The target is bacterial dihydrolipoyl dehydrogenase.

Target sequence: MDYRLLMSVVFSDPQAAVVGLTEQEAKARNIPVIAAGYPFNDHESMIMDVRDGFVKLLADPRTGEILGGCCVGPHGGELIHEVTVAMAKRMTVAEFAATPHYHPTLAEIWTYPAEELAERVAG

Starting binder sequence: HLTREQLERIADIAEAAAAEMREQGIVPVPPEVDGDDEDDDEYDEVFDRMARAYGYDDDDYDFYIDYDPYDGDAVVYPYRRRRYRRRQ

Structure prediction before any mutation:
Amino acid sequence: MDYRLLMSVVFSDPQAAVVGLTEQEAKARNIPVIAAGYPFNDHESMIMDVRDGFVKLLADPRTGEILGGCCVGPHGGELIHEVTVAMAKRMTVAEFAATPHYHPTLAEIWTYPAEELAERVAG
Amino acid sequence: HLTREQLERIADIAEAAAAEMREQGIVPVPPEVDGDDEDDDEYDEVFDRMARAYGYDDDDYDFYIDYDPYDGDAVVYPYRRRRYRRRQ
Repeated sequence: MDYRLLMSVVFSDPQAAVVGLTEQEAKARNIPVIAAGYPFNDHESMIMDVRDGFVKLLADPRTGEILGGCCVGPHGGELIHEVTVAMAKRMTVAEFAATPHYHPTLAEIWTYPAEELAERVAG
Repeated sequence: HLTREQLERIADIAEAAAAEMREQGIVPVPPEVDGDDEDDDEYDEVFDRMARAYGYDDDDYDFYIDYDPYDGDAVVYPYRRRRYRRRQ
């Protein structure tokens, strides 16, 4: 079974949505990754009345290919889908960050970790 | 029906999310959804592990997993076990 695009959503409060590789799995399997996160409460998401939660992206440190993502918060199950789509096309964090995100949306929060990781990619 | 490998993978992902929440100081609130116990011992060990990762009492909470192997997605629903009679 190919777990690369497996999405998993736990319907706790807040929701916890994950696609692909986690940092815990990467460490256990000695897979080199870079990871970055961004909390909702440091974003203008307060306009949308979202205070708790965060997003996180994982990428290949050499290529920037997105290997996984995590979103904790309201609508986490909805927000994770764009990461899954990006991974289905094997997009890099640089390509993902360059893709337009409408402001203001909750979804635009993904651009912050994507931009950070794009700067950290060795190539 | 989930294979053991699928169940373990889904549980590992759910526990990783719980660990991330703990690092951020986020405590997941147990849902107020009642459900009947599933009488399948094969899953009990994994569900107890998941409950502990989320800070739920593993005697009081269980999980339902709606998994589509063709689409490769899993929805994990925590629920409170019903306990009608515990005395006598």

Every structure and binding outcome here is computed rather than measured.

## Trial 1: Q6L

Can anyone tell me whether Q6L makes this a weaker binder?

Prediction: Not weaker; stronger, in fact. In the binder's first helix, Q6 only grazes target Y3, whereas leucine packs against it. A nonpolar side chain plausibly makes a better partner for that aromatic ring. This variant becomes the template, the best design so far, on which further edits are made.

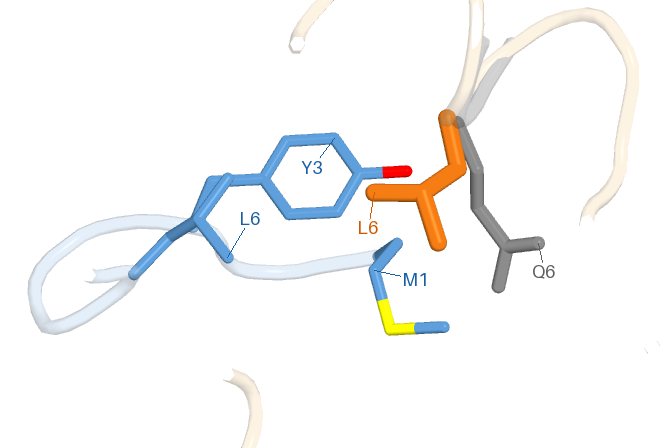
Q6L is shown with the old side chain in gray, the new one in orange, and target M1, Y3 and L6 in blue. The close-ups each come from a single predicted structure, whose polar contacts are dashed; a bond that most other predictions lack is treated as absent in the text.

## Trial 2: V75W and V76M

Do V75W and V76M make the association with the target less stable?

Prediction: Yes, far less stable. In the binder's second strand, V75 rests on target F11, while V76 touches target V10 and forms backbone hydrogen bonds with V9 and F11. The variant cannot be placed reliably on the target. Valine favors strands, so larger replacements may disturb this pairing, though either edit could be responsible.

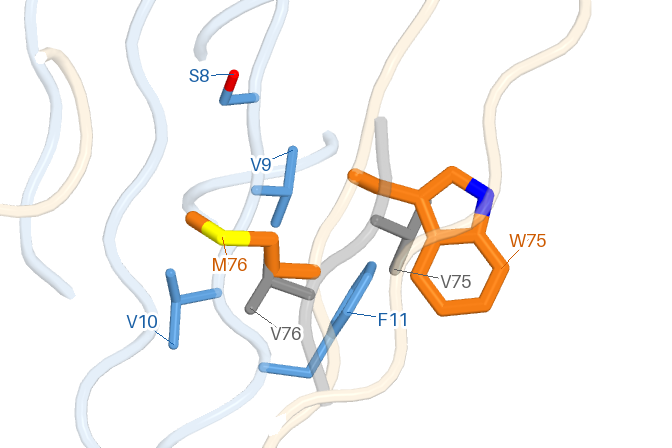
V76M and V75W are shown with target S8, V9, V10 and F11.

## Trial 3: V29K and A74M

How do V29K and A74M alter the interaction?

Prediction: It is greatly diminished. Binder V29, in a loop, lies against target D13 and shares a backbone hydrogen bond with it. Binder A74, in the second strand, bonds to the backbone of target M7 and V9. No dependable bound arrangement emerges after the edits. Methionine may crowd the paired strands, but its effect cannot be separated from the lysine's.

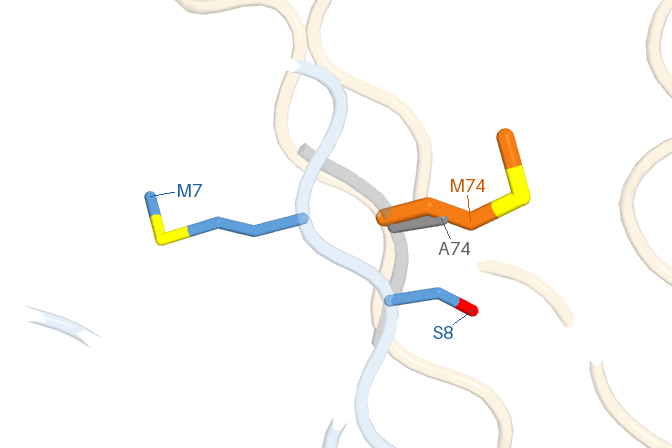
A74M is shown with target M7 and S8.

## Trial 4: D73A and P78V

Does the variant with D73A and P78V bind less well than the template?

Prediction: Yes, less well. Both edits lie in the binder's second strand. Position 73 still touches target M7, but where P78 meets target F11 and S12, valine keeps only S12. Losing proline's contact with the aromatic ring may matter, although packing also shifts elsewhere and neither edit is tested alone.

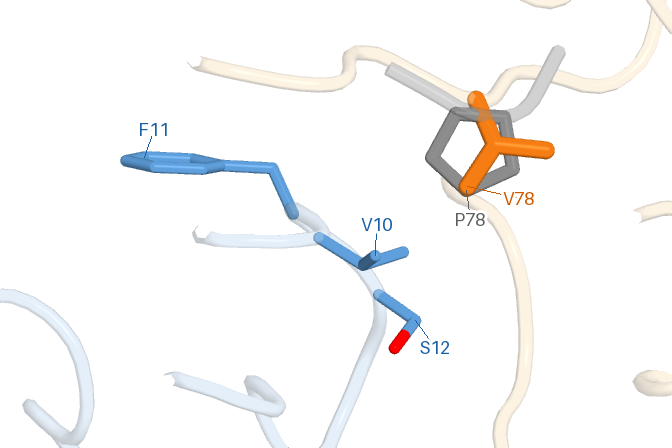
P78V is shown with target V10, F11 and S12.

## Trial 5: I10M and V29S

Would you expect I10M and V29S to make a weaker binder?

Prediction: Yes, a much weaker one. Binder I10, in the first helix, only brushes target S8, while binder V29 sits against target D13. With both replaced, the binder's placement becomes uncertain. Serine could in principle keep the backbone hydrogen bond, so the loss may involve the shape and packing of either branched side chain.

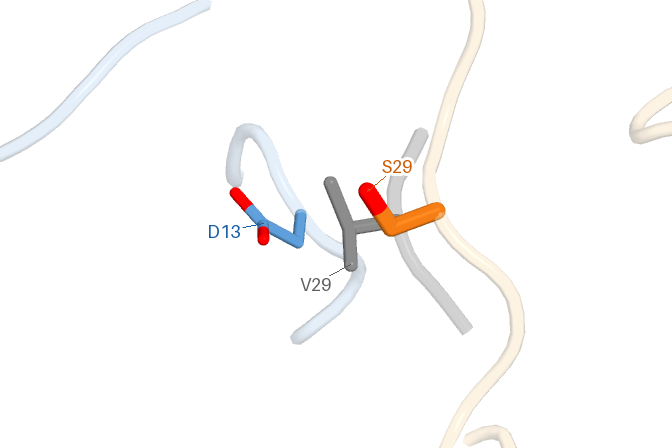
V29S is shown with target D13.

## Trial 6: V76D

Does V76D make the association less stable?

Prediction: Yes, much less stable. Binder V76 pairs with the backbone of target V9 and F11 and covers V10; with aspartate, no convincing complex is modelled. Aspartate is a poor strand former, and burying its charge against a valine is costly. Either property could explain the result.

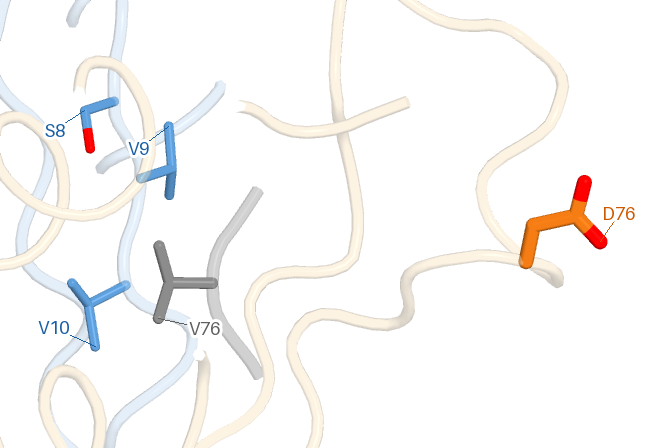
V76D is shown with target S8, V9 and V10, with the variant laid onto the template's pose.

## Trial 7: F47Y

What does F47Y do to the interaction?

Prediction: It diminishes it sharply. Position 47, in the binder's second helix, has no consistent target contact with either ring. Elsewhere, target S8 gains packing from binder A74 and loses it from I13, and binder V29 stops packing against target D13. The added hydroxyl may act through the binder's own fold, but the contacts do not explain so large a drop.

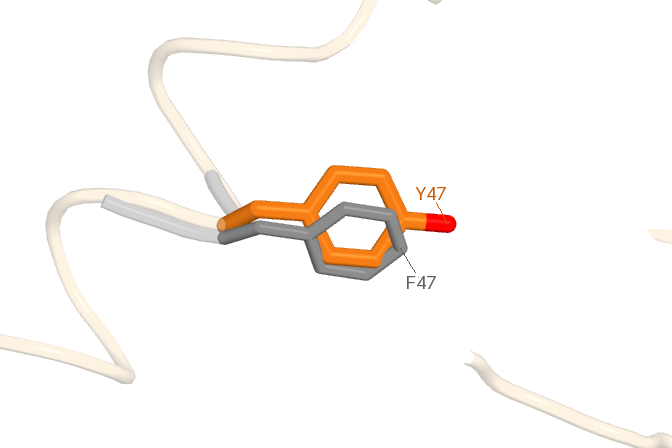
F47Y is shown with no target residue close enough to be drawn.

## Trial 8: F47Y and D73V

Does the variant combining F47Y with D73V bind less well than the template?

Prediction: No, it binds better. Binder Y47 again makes no lasting target contact, and V73, like the aspartate before it, lies against target M7. The gain comes even though binder R9 loses a hydrogen bond to the backbone of target G20, and binder E20 loses packing against target K56.

Comparison with trial 7 isolates D73V as the helpful edit, at least when Y47 is present. Valine probably suits both the strand and the nonpolar methionine better than aspartate does. The template now carries Q6L, F47Y and D73V.

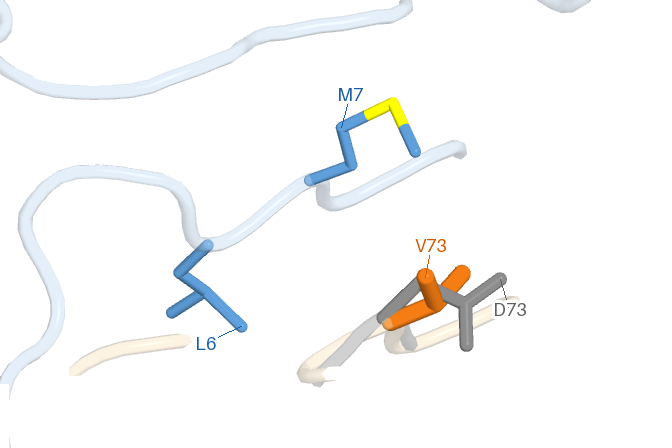
D73V is shown with target L6 and M7.

## Trial 9: A14T and A17W

Can you tell me whether A14T and A17W weaken binding?

Prediction: Yes, by a wide margin. In the binder's first helix, position 14 skims target V10 before and after. At position 17, tryptophan packs against target A16 and V18, which alanine scarcely reaches. More contact need not mean a better fit: the helix may need small residues here, though the two edits are not separated.

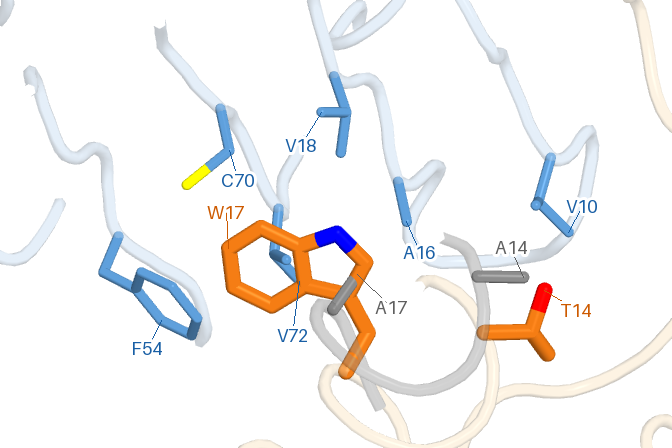
A17W and A14T are shown with target V10, A16, V18, F54, C70 and V72.

## Trial 10: E5L

Is the association less stable with E5L?

Prediction: Yes, far less stable. Binder E5, in the first helix, has a glancing contact with target Y3, and leucine holds no steady contact at all. Binder V29 also loses its packing against target D13. Glutamate may suit a water-facing position better, but these small changes leave the size of the loss unexplained.

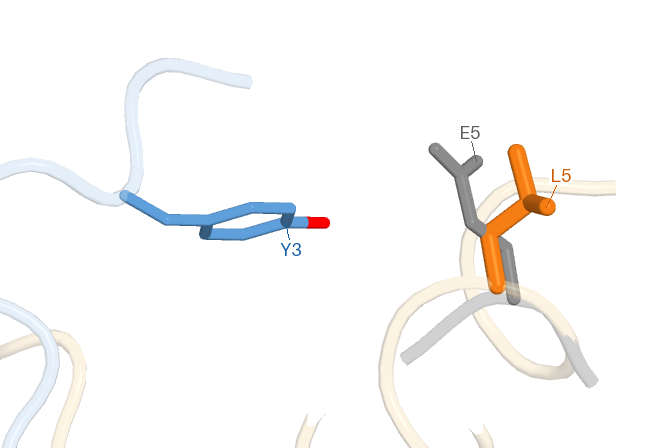
E5L is shown with target Y3.

## Trial 11: M21A and A74D

How do M21A and A74D change the interaction?

Prediction: It is severely diminished. Binder M21, in the first helix, reaches target V72, while binder A74 pairs with target M7 and V9 and rests on S8. The variant has no well-defined position on the target. Shortening methionine would remove nonpolar contact, and aspartate would bring charge into the strand pairing; either or both may be at work.

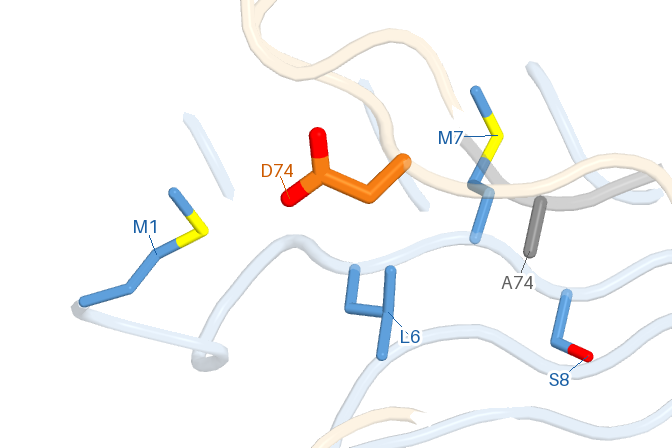
A74D is shown with target M1, L6, M7 and S8, with the variant laid onto the template's pose.

## Trial 12: I10Q

Does the I10Q variant bind less well than the template?

Prediction: Yes, far less well. Although binder I10 hardly meets target S8, glutamine here is enough to leave the complex without a reliable arrangement. Isoleucine's nonpolar, branched shape may support the first helix within the binder, which would also fit the loss in trial 5.

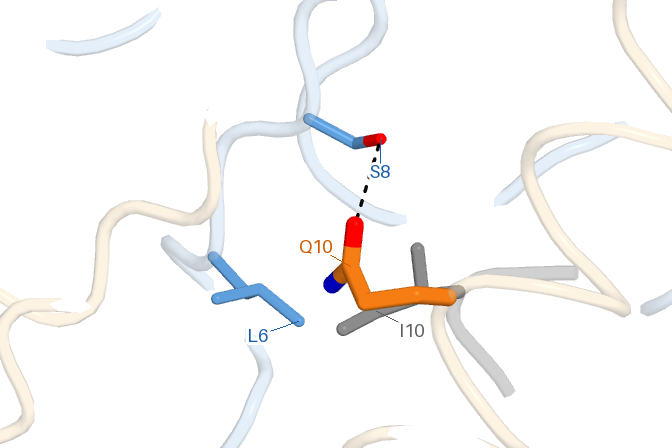
I10Q is shown with target L6 and S8.

## Trial 13: I10F and A74R

Would you say I10F and A74R make this a weaker binder?

Prediction: Yes, much weaker. Binder I10 and A74 both lie by target S8, with A74 also bonded to the target's backbone. Once both are enlarged, the binder cannot be positioned with confidence. Crowding is a reasonable guess, though neither edit can be singled out.

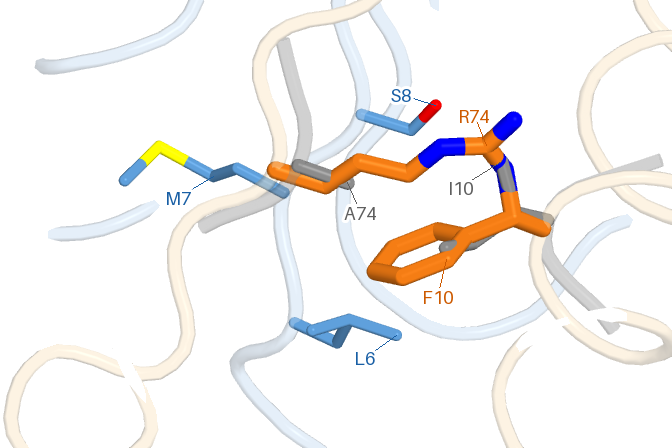
A74R and I10F are shown with target L6, M7 and S8.

## Trial 14: V73W

Does V73W make the association less stable?

Prediction: Yes, it becomes less stable. Tryptophan, like valine, packs against target M7, so the contacts alone do not explain the difference. Being nonpolar is apparently not enough at binder position 73; valine's compact shape and preference for strands may count as well.

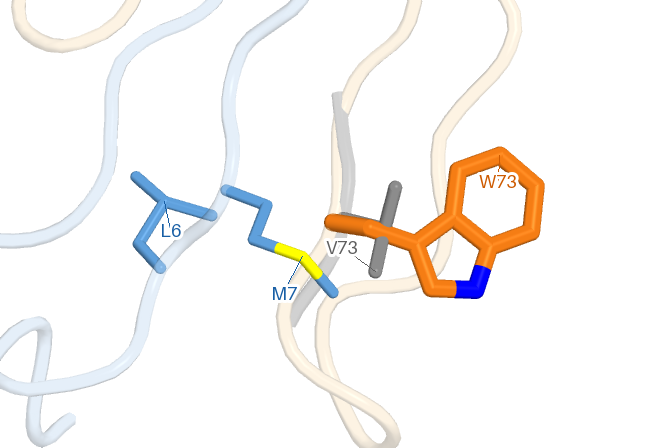
V73W is shown with target L6 and M7.

## Trial 15: A14W

What effect does A14W have on the interaction?

Prediction: It is greatly diminished. Tryptophan turns a marginal touch on target V10 into full packing, and binder L6 gains contact with target L6. However, binder A16, V29 and P78 lose their packing against target T22, D13 and S12, respectively. The large ring may act as a wedge, shifting other parts of the interface.

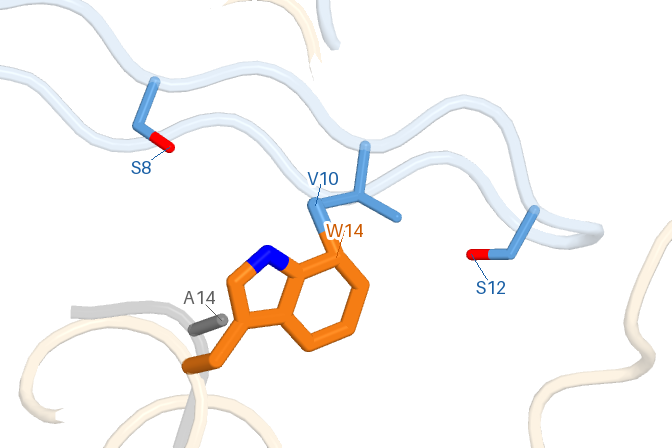
A14W is shown with target S8, V10 and S12.

## Trial 16: E20V and Y54F

With E20V and Y54F, does the design bind less well than the template?

Prediction: Yes, much less well. In the binder's first helix, V20 keeps the contact with target F54 and removes a like charge near target E23, but gives up the salt bridge to target K56. In the second helix, binder position 54 still meets target V10 and S12, and elsewhere binder I26 gains contact with target D52. The lost salt bridge is the likelier cause, though the missing tyrosine hydroxyl could contribute.

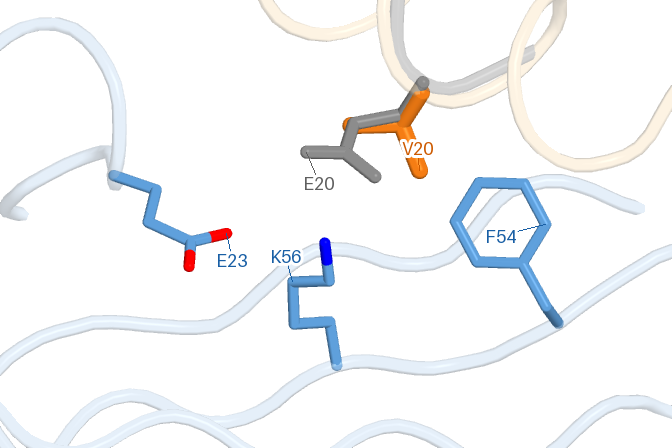
E20V is shown with target E23, F54 and K56.

## Trial 17: E5V and A16T

Can anyone say whether E5V and A16T make a weaker binder?

Prediction: Yes, a weaker one. In the binder's first helix, V5 loses glutamate's faint contact with target Y3. Binder A16 fits against target T22 and Q24, whereas threonine only brushes the latter. Both new side chains branch close to the backbone, which helices tend to disfavor, so either may contribute.

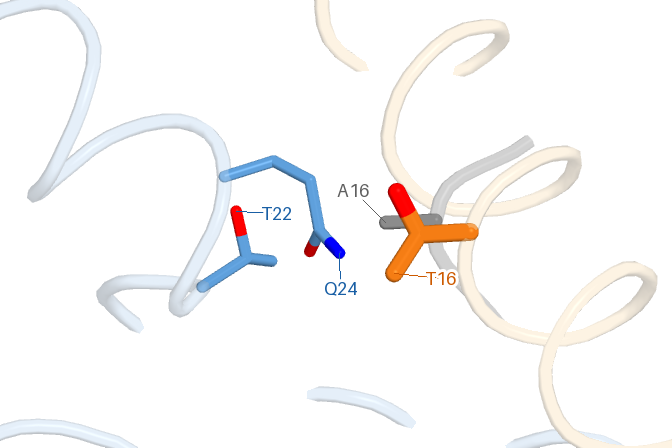
A16T is shown with target T22 and Q24.

## Trial 18: L6Q and V46I

Do L6Q and V46I make the association less stable?

Prediction: No, it becomes more stable. Binder position 6 returns to glutamine and gives up its packing against target Y3. Position 46, in the second helix, has no regular target contact before or after. Elsewhere, binder I13 gains packing against target L6, and binder E20 against target K56.

Since trial 1 favors leucine at position 6, isoleucine may more than compensate by adjusting the binder's internal packing, but V46I is not tested alone. Both edits enter the template.

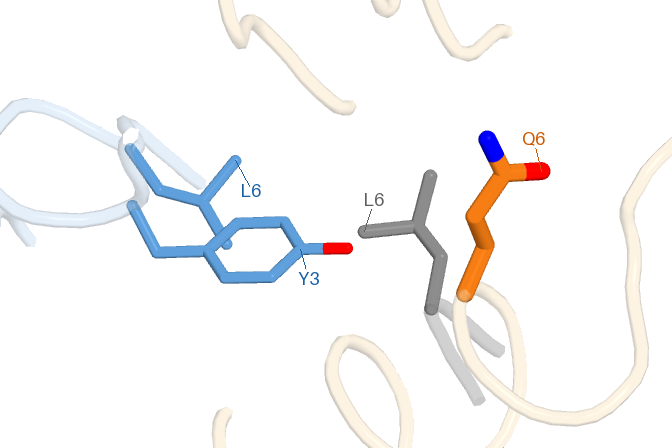
L6Q is shown with target Y3 and L6.

## What this target wants from a binder

The best design of the series differs from the start by V46I, F47Y and D73V. It is predicted to bind far better than the starting design, and its interface is modelled with confidence.

Final binder sequence: HLTREQLERIADIAEAAAAEMREQGIVPVPPEVDGDDEDDDEYDEIYDRMARAYGYDDDDYDFYIDYDPYDGVAVVYPYRRRRYRRRQ

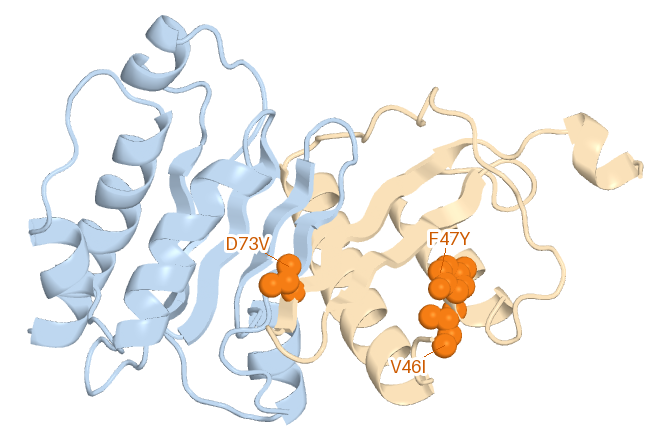
The whole final complex is shown with the target in pale blue, the binder in pale orange, and the side chains that differ from the start as orange spheres.

The predictions favor a binder strand that pairs with target M7, V9 and F11 through the backbones of G72, A74 and V76. Compact, nonpolar side chains suit this strand: valine at 73 against target M7, and valine at 76 against target V10. Binder A74, V75 and P78 also seem worth keeping, although they are only replaced alongside other edits.

The first helix supplies much of the remaining modelled interface. Binder I13 and M21 cover nonpolar target L6, V18 and V72, a small A16 fits against target T22 and Q24, and binder R9 and E20 form salt bridges with target E25 and K56. Beyond that helix, binder I26 meets target P14, G53 and F54, binder V29 bonds to the backbone of target D13, and binder Y54 rests on target V10 and S12.

Within the binder, the predictions disfavor aspartate at 76, tryptophan at 14 or 73, and every tested variant that replaces E5, I10 or E20. Added contact does not always improve predicted binding, and positions with little or no target contact, such as 5, 10 and 47, deserve as much care as those that carry the interface.